Side-chain preferences of a minibinder against a JAB domain protein

The target is a JAB domain-containing protein from Burkholderiales: MSWALPSNLLADSVEIMRPNGLHGNEGLALWLGDEHDGTARVTHILRLHGSGFVAGPLQLSLSMRAISRITDLSDELGLYWVGQIHSHPGTFVDLSRVDRAFGVKVQDYLSVVCPHYAQARTNDLDDCGVHVFDDGAYRRFTQREVGGRIRVGQHKAEVLNLEVHA

The starting design is a 79-residue minibinder: LEEVYVYRQRFYMSREEMKQFAEKMLEDAKKEIEEGEEELEELSDYDKKELELLKKMEKELQEDYEKGNYLAAFDLHIN

Computed backbone of the complex, before any changes:
């Protein structure tokens, strides 16, 4: 699997997460896209709000109804959940054991961790922890693997705002 | 049958299938807790807090399971 990321991915994802970080909470942006010839192309960045999305200092959660709403939107667009970015306090950008236990467990799901509650300018995936669900577990990519498997393209993603409920 | 979502896919599950999914989620959580406990002295402060949160989440999920509430296992948690 390779990934084609839009040129605005990190900048717009960080802006989505920044308000949560200002309040000492983790933030999240979801990435929707399509796949062609073993390449997943991210085309949409999803901002969530409402009772179905809970953001705390050490956790984020999505209700089943929120997941239903996101899935319905993805189906309407002819897209699927390619991956996500979320933020941690400080410099720790590995996935947590909660992510491994209760997070998305789908082959080739891309999960990126942004440092500093998304308050620092993050311009490069090298500033983040990049993880892929592969053969039953998340694995963090080395910088070489990021450079070889992930390309930042010329296209721009559309940012969508979605209200979700518990 | 109940309409449920496992990650990014729609399913229709019987109550027994939902129970089995909840049991799998509890098993996965217990495994991660056990591995974290084995490494406890090597964990950063952040990792220690995350392990305590995982224990709380597992306990809450176990309580829901014992009451026959299997739907709680279908929420996503990201840390």
């Amino acid at each position: 699997m390779s990934w084609a990321l839009p040129s605005n991915l990190l900048a717009d994802s960080v802006e989505i997460m920044r308000p949560n970080g200002l309040h000492g909470n983790e933030g999240l942006a979801l990435w929707l896209g399509d796949e062609h010839d073993g390449t997943a192309r991210v085309t949409h960045i999803l901002r969530l709000h409402g009772s179905g999305f809970v953001a705390g200092p050490l956790q984020l959660s999505l209700s089943m109804r929120a997941i239903s709403r996101i899935t319905d939107l993805s189906d309407e667009l002819g897209l699927y959940w390619v991956g996500q970015i979320h933020s941690h306090p400080g410099t720790f950008v590995d996935l947590s054991r909660v992510d491994r236990a209760f997070g998305v467990k789908v082959q080739d799901y891309l999960s990126v961790v942004c440092p500093h509650y998304a308050q620092a300018r993050t311009n490069d995936l090298d500033d983040c922890g990049v993880h892929v669900f592969d053969d039953g577990a998340y694995r963090r990519f080395t910088q070489r693997e990021v450079g070889g498997r992930i390309r930042v393209g010329q296209h721009k993603a559309e940012v969508l705002n979605l209200e979700v409920h518990a | 049958l109940e309409e449920v979502y496992v990650y990014r896919q729609r399913f229709y599950m019987s109550r027994e299938e939902m129970k089995q999914f909840a049991e799998k989620m509890l098993e996965d959580a217990k495994k991660e807790i056990e591995e974290g406990e084995e490494e406890l002295e090597e964990l950063s402060d952040y990792d220690k807090k995350e392990l305590e949160l995982l224990k709380k989440m597992e306990k809450e999920l176990q309580e829901d399971y014992e009451k026959g509430n299997y739907l709680a296992a279908f929420d996503l948690h990201i840390n």

The binder's third strand pairs with target L60 and L62. Its first two helices meet the target helix running from R97 to F102, while residues near its N-terminus reach the target's M64–D75 helical face and G103–V106 loop. All structures and binding outcomes here are computed predictions, and none comes from an assay. Each design is made from, and compared with, the best design so far, called the parent.

1. Y7W changes a binder loop tyrosine that rests against target V104, K105 and V106. Its predicted effect is to leave binding as it is, so the parent is kept. Tryptophan retains these contacts and hydrogen-bonds to the target's G103 backbone, while binder H77 loses its backbone bond to target F102. Either aromatic ring seems to suit this loop.

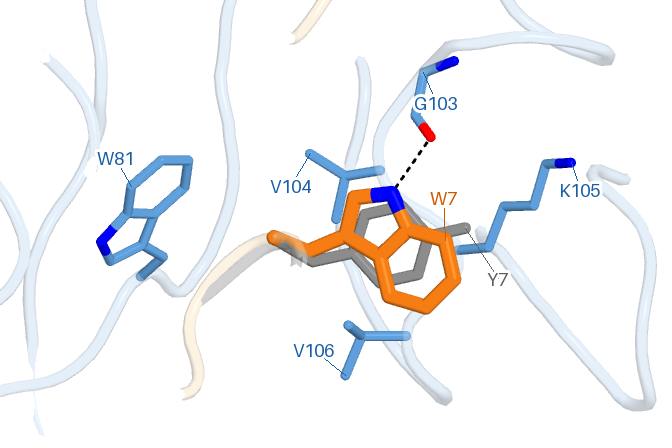
Y7W beside target W81 and G103–V106, with the old side chain gray, the new one orange and target residues blue. These views use one predicted model apiece and draw its polar contacts as dashes; only those that persist from model to model count as bonds in the text.

2. E32G removes a first-helix glutamate that forms a salt bridge with target R97 and lies against R100 and A101. With this mutation, modelled binding comes out weaker than for the parent, which stays. Glycine only grazes R97. The lost charge pairing and packing probably explain the result, and glycine may also loosen the helix.

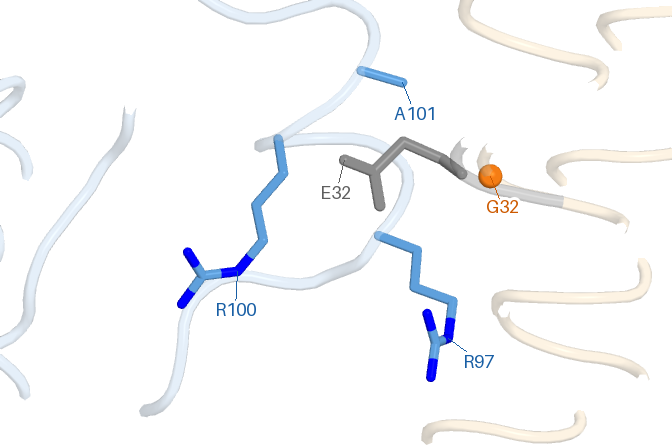
E32G with target R97, R100 and A101.

3. I78H alters a third-strand residue that contacts target L28, L60 and H86. The model suggests that affinity stays about where it was, and the mutation is not kept. Histidine preserves the packing and backbone pairing with L60 and trades the other contacts for a hydrogen bond to target Q84, apparently an even exchange.

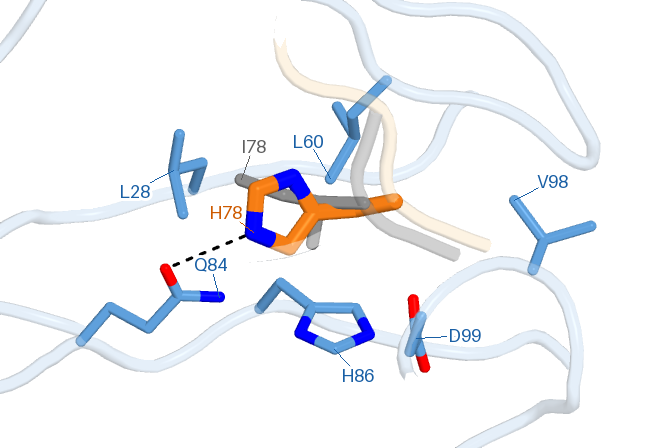
I78H among target L28, L60, Q84 and H86.

4. R8L and Y46T come together. Binder loop residue R8 touches target Y80, W81 and V106; Y46, in the second helix, hydrogen-bonds to target E26 and H88 and contacts L58, P89 and F92. Carrying both, the binder is predicted to bind like the parent, which is retained. Leucine touches only W81, and threonine makes no lasting contact, suggesting that neither original side chain is essential.

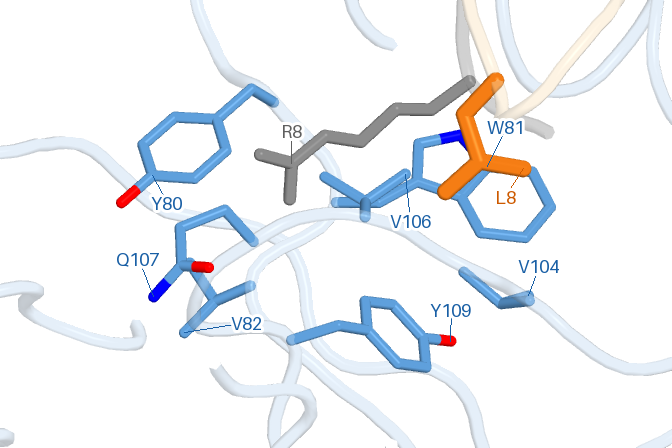
R8L near target Y80, W81 and V106.

5. D28S replaces a first-helix salt bridge partner of target K105, and L54Y a second-helix leucine lying against target R97, V98 and F102. In silico, the pair should lower affinity, and it is dropped. Serine loses the bridge, and tyrosine no longer contacts R97. Either the missing charge or the bulkier ring could be responsible.

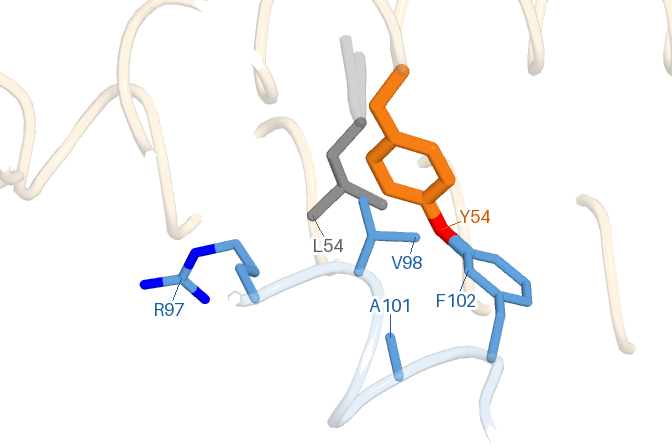
L54Y with target R97, V98, A101 and F102.

6. E50D shortens a second-helix glutamate that hydrogen-bonds to target S96 but sits near the like-charged target E26. The computation gives tighter binding, and this design becomes the parent. Aspartate keeps the S96 bond, touches V98 and adds hydrogen bonds to the R97 and V98 backbone. The shorter chain probably eases repulsion from E26 while placing its carboxylate at the start of the target helix, where backbone amides lack partners.

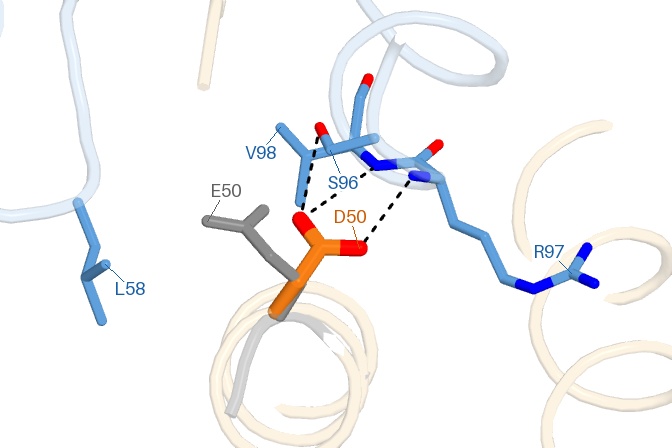
E50D beside target S96, R97 and V98.

7. M25I exchanges a first-helix methionine that leans on target F102. Its modelled effect is to leave binding about the same, so the parent stands. Isoleucine also reaches F102, although binder L61 loses that contact and binder L54 loses target V98. Either hydrophobic side chain appears adequate.

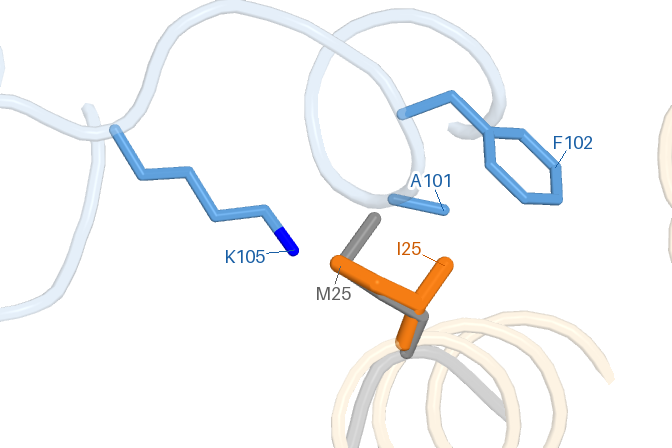
M25I near target A101, F102 and K105.

8. E39Q neutralizes a first-helix glutamate that forms a salt bridge with target R97. With glutamine, predicted binding comes out about equal to that of the parent, which is kept. The amide still hydrogen-bonds to R97, which may suffice while binder E32 and E35 supply negative charge nearby.

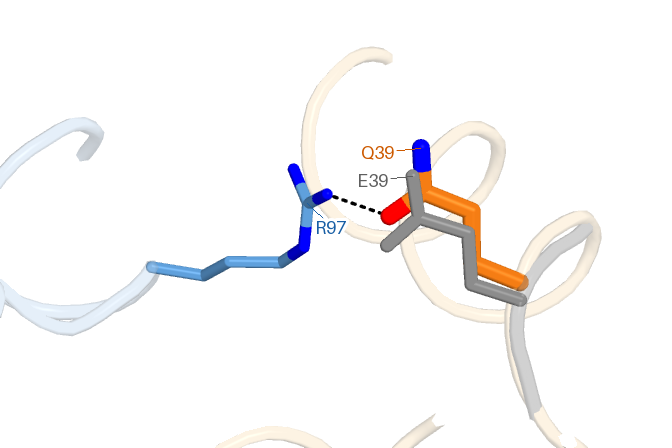
E39Q facing target R97.

9. N79S changes the binder's last residue, which touches target L58, S96 and V98 and hydrogen-bonds to the L58 backbone. The model suggests higher affinity than before, and the mutation is carried forward. Serine retains the L58 bond, the V98 contact and the main-chain bonds to target H86, H88 and D99. A smaller residue may fit more easily, but no new contact explains the gain.

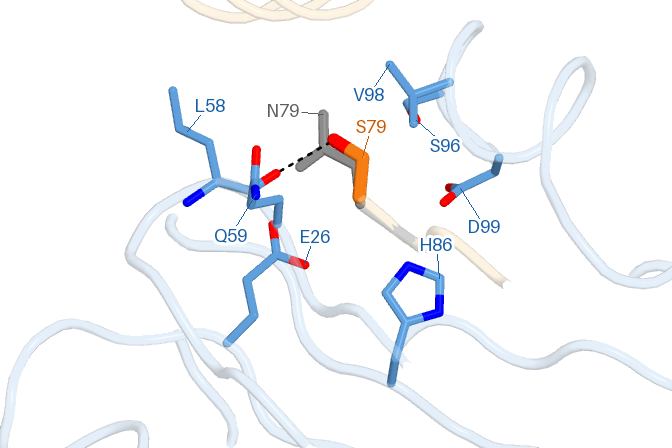
N79S among target L58, H86, S96, V98 and D99.

10. D50G removes the binder aspartate that hydrogen-bonds to target S96 and the R97 backbone. Carrying glycine, the binder is expected to bind worse than the parent, so aspartate stays. Only a glancing contact with target V98 remains at this position, supporting the idea that a well-placed carboxylate helps and that avoiding E26 is not enough.

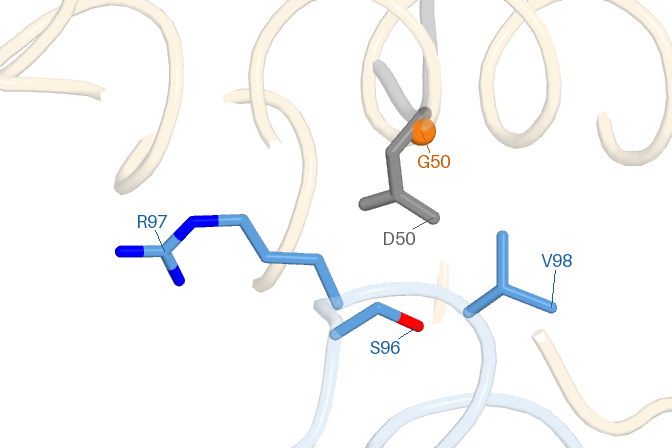
D50G with target S96, R97 and V98.

11. G36R changes a first-helix glycine that brushes target R97, and H77Y a third-strand histidine that contacts target F102 and pairs with its backbone. In silico, these mutations should reduce affinity, and neither is kept. Tyrosine preserves both interactions and adds target S61, whereas arginine brings a positive charge against R97. Repulsion is a plausible cause, though the two effects are not separated.

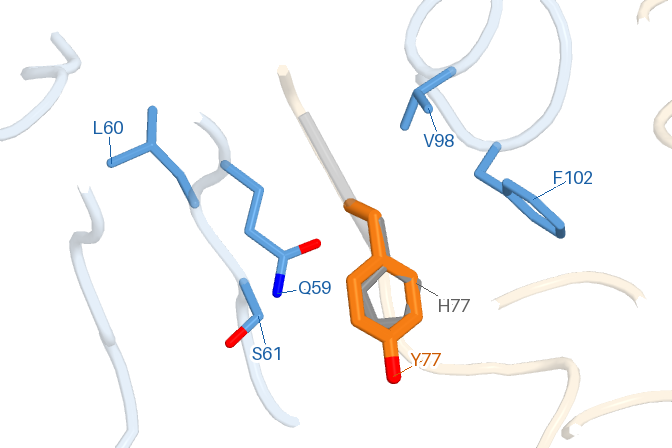
H77Y beside target S61 and F102.

12. E39R reverses the charge of a salt bridge partner of target R97, while L54F enlarges the leucine against target R97, V98 and F102. Computed binding is far weaker, and the parent remains. Arginine finds no stable contact; phenylalanine keeps the leucine's neighbors and adds target A101. Since glutamine is tolerated at position 39, losing the acid alone seems an insufficient explanation. A positive charge near R97, crowding at position 54, or both may contribute.

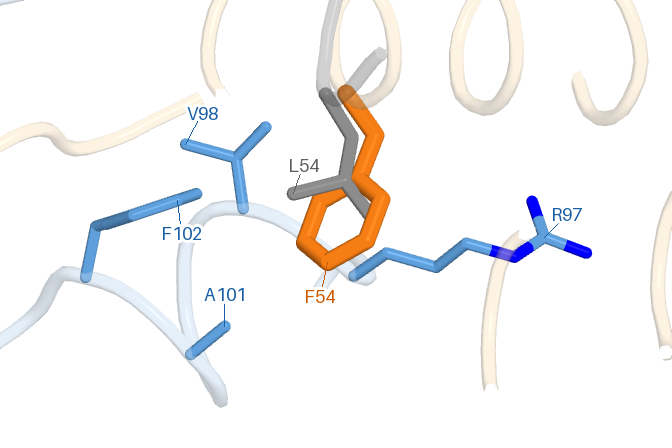
L54F against target R97, V98, A101 and F102.

13. R8G removes the side chain lying along target Y80, W81 and V106, and D47E lengthens a second-helix aspartate that has no persistent target contact in the parent. Their predicted effect is to strengthen binding, and both pass into the new parent. Glutamate reaches target F92, while glycine only skims I67, T71, S74 and W81. The added contact or a freer loop could help, but neither mutation is tested alone.

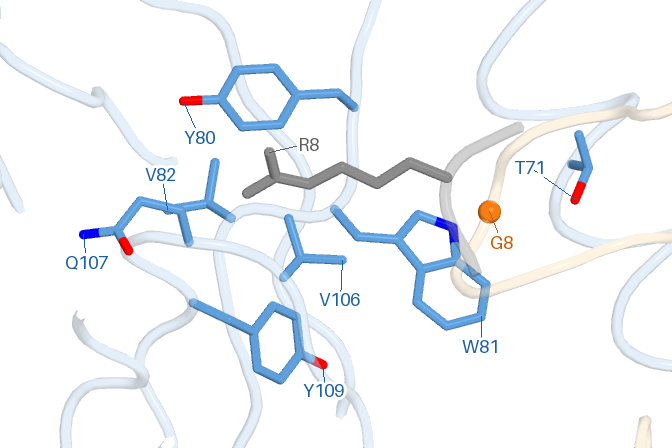
R8G near target T71, Y80, W81 and V106.

14. Y46F deletes the hydroxyl that bonds to target H88, and D75E extends a binder loop aspartate that touches target S63 and bonds to the M64 backbone. With both, modelled binding comes out level with the parent, which is retained. Phenylalanine keeps the ring contacts with target L58, H88, P89 and F92, while glutamate makes only marginal ones. The lost hydrogen bonds seem dispensable, or are offset by new packing at binder D50 and L76.

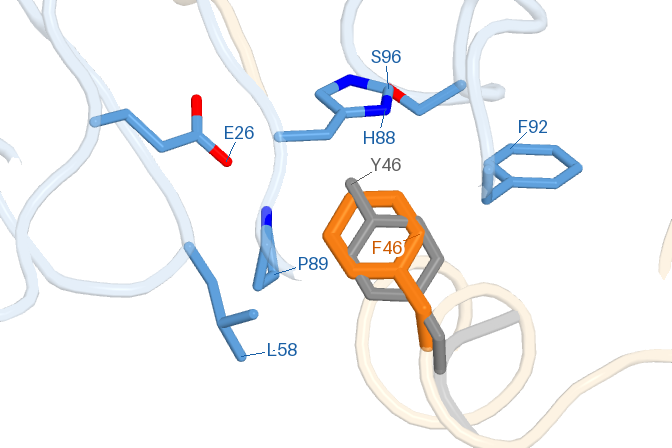
Y46F among target L58, H88, P89 and F92.

15. M57L replaces a second-helix methionine in contact with target Q59, V98 and F102. The model suggests essentially unchanged affinity, and methionine is kept. Leucine gives up Q59 but still covers V98 and F102, which are probably the more important partners.

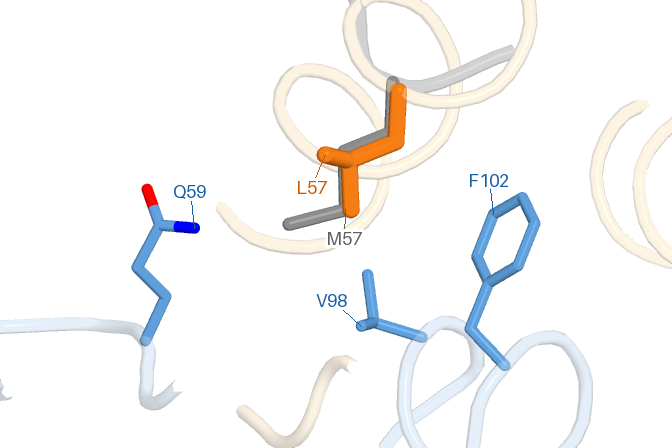
M57L with target Q59, V98 and F102.

16. Y7K replaces the loop tyrosine, which in this parent lies along target V104, K105 and V106 and hydrogen-bonds to the G103 backbone. Carrying lysine, the binder is predicted to bind worse than the parent, and the mutation is discarded. Lysine loses G103 and V104 and sets a positive charge beside K105. Given the tolerance for tryptophan, this points to a preference for an aromatic ring.

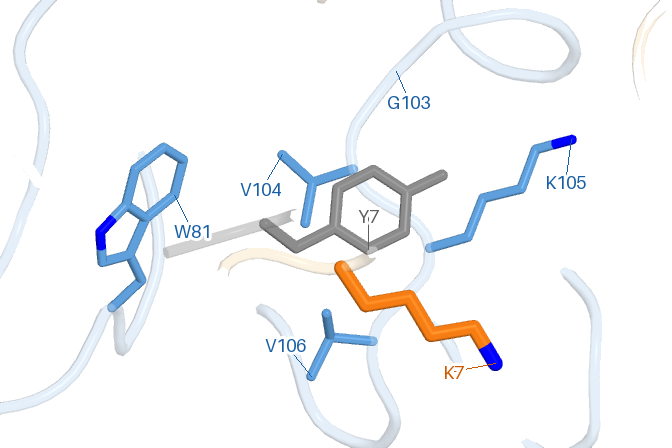
Y7K beside target G103, V104, K105 and V106.

The best design overall is design 13, which carries R8G, D47E, E50D and N79S. It is predicted to bind far better than the starting design, with a confidently modelled interface.

Its sequence is: LEEVYVYGQRFYMSREEMKQFAEKMLEDAKKEIEEGEEELEELSDYEKKDLELLKKMEKELQEDYEKGNYLAAFDLHIS

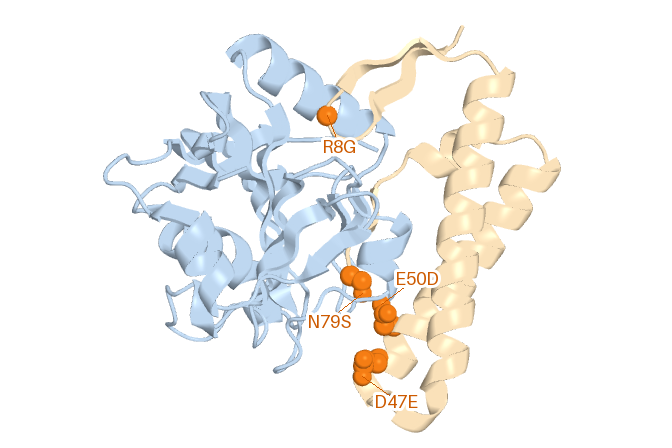
The final complex, with the target pale blue, the binder pale orange and the side chains that differ from the start as orange spheres.

Against this target, the predictions favor a binder that combines strand pairing, hydrophobic cover and acidic side chains. Binder L76 and I78 pair with target L62 and L60, although histidine also serves at 78, and serine is preferred to asparagine at the terminal position 79. Binder M25, L54, M57 and L61 cover target F102, with isoleucine accepted at 25 and leucine at 57. Binder V4, Y5, L71 and F74 surround target M64, and binder R10 bridges to target D72 and D75, though these positions are not varied.

The clearest predicted preferences on the binder are aspartate at 50, at the start of the target's R97 helix, glutamate rather than glycine at 32, and an aromatic residue at 7. Position 39 takes glutamate or glutamine, position 46 is permissive, and glycine at 8 with glutamate at 47 is favored as a pair. The predictions argue against glycine at 32 or 50 and lysine at 7. Arginine at 36 or 39, near target R97, and aromatic rings at 54 also appear unfavorable, but that evidence comes only from paired mutations.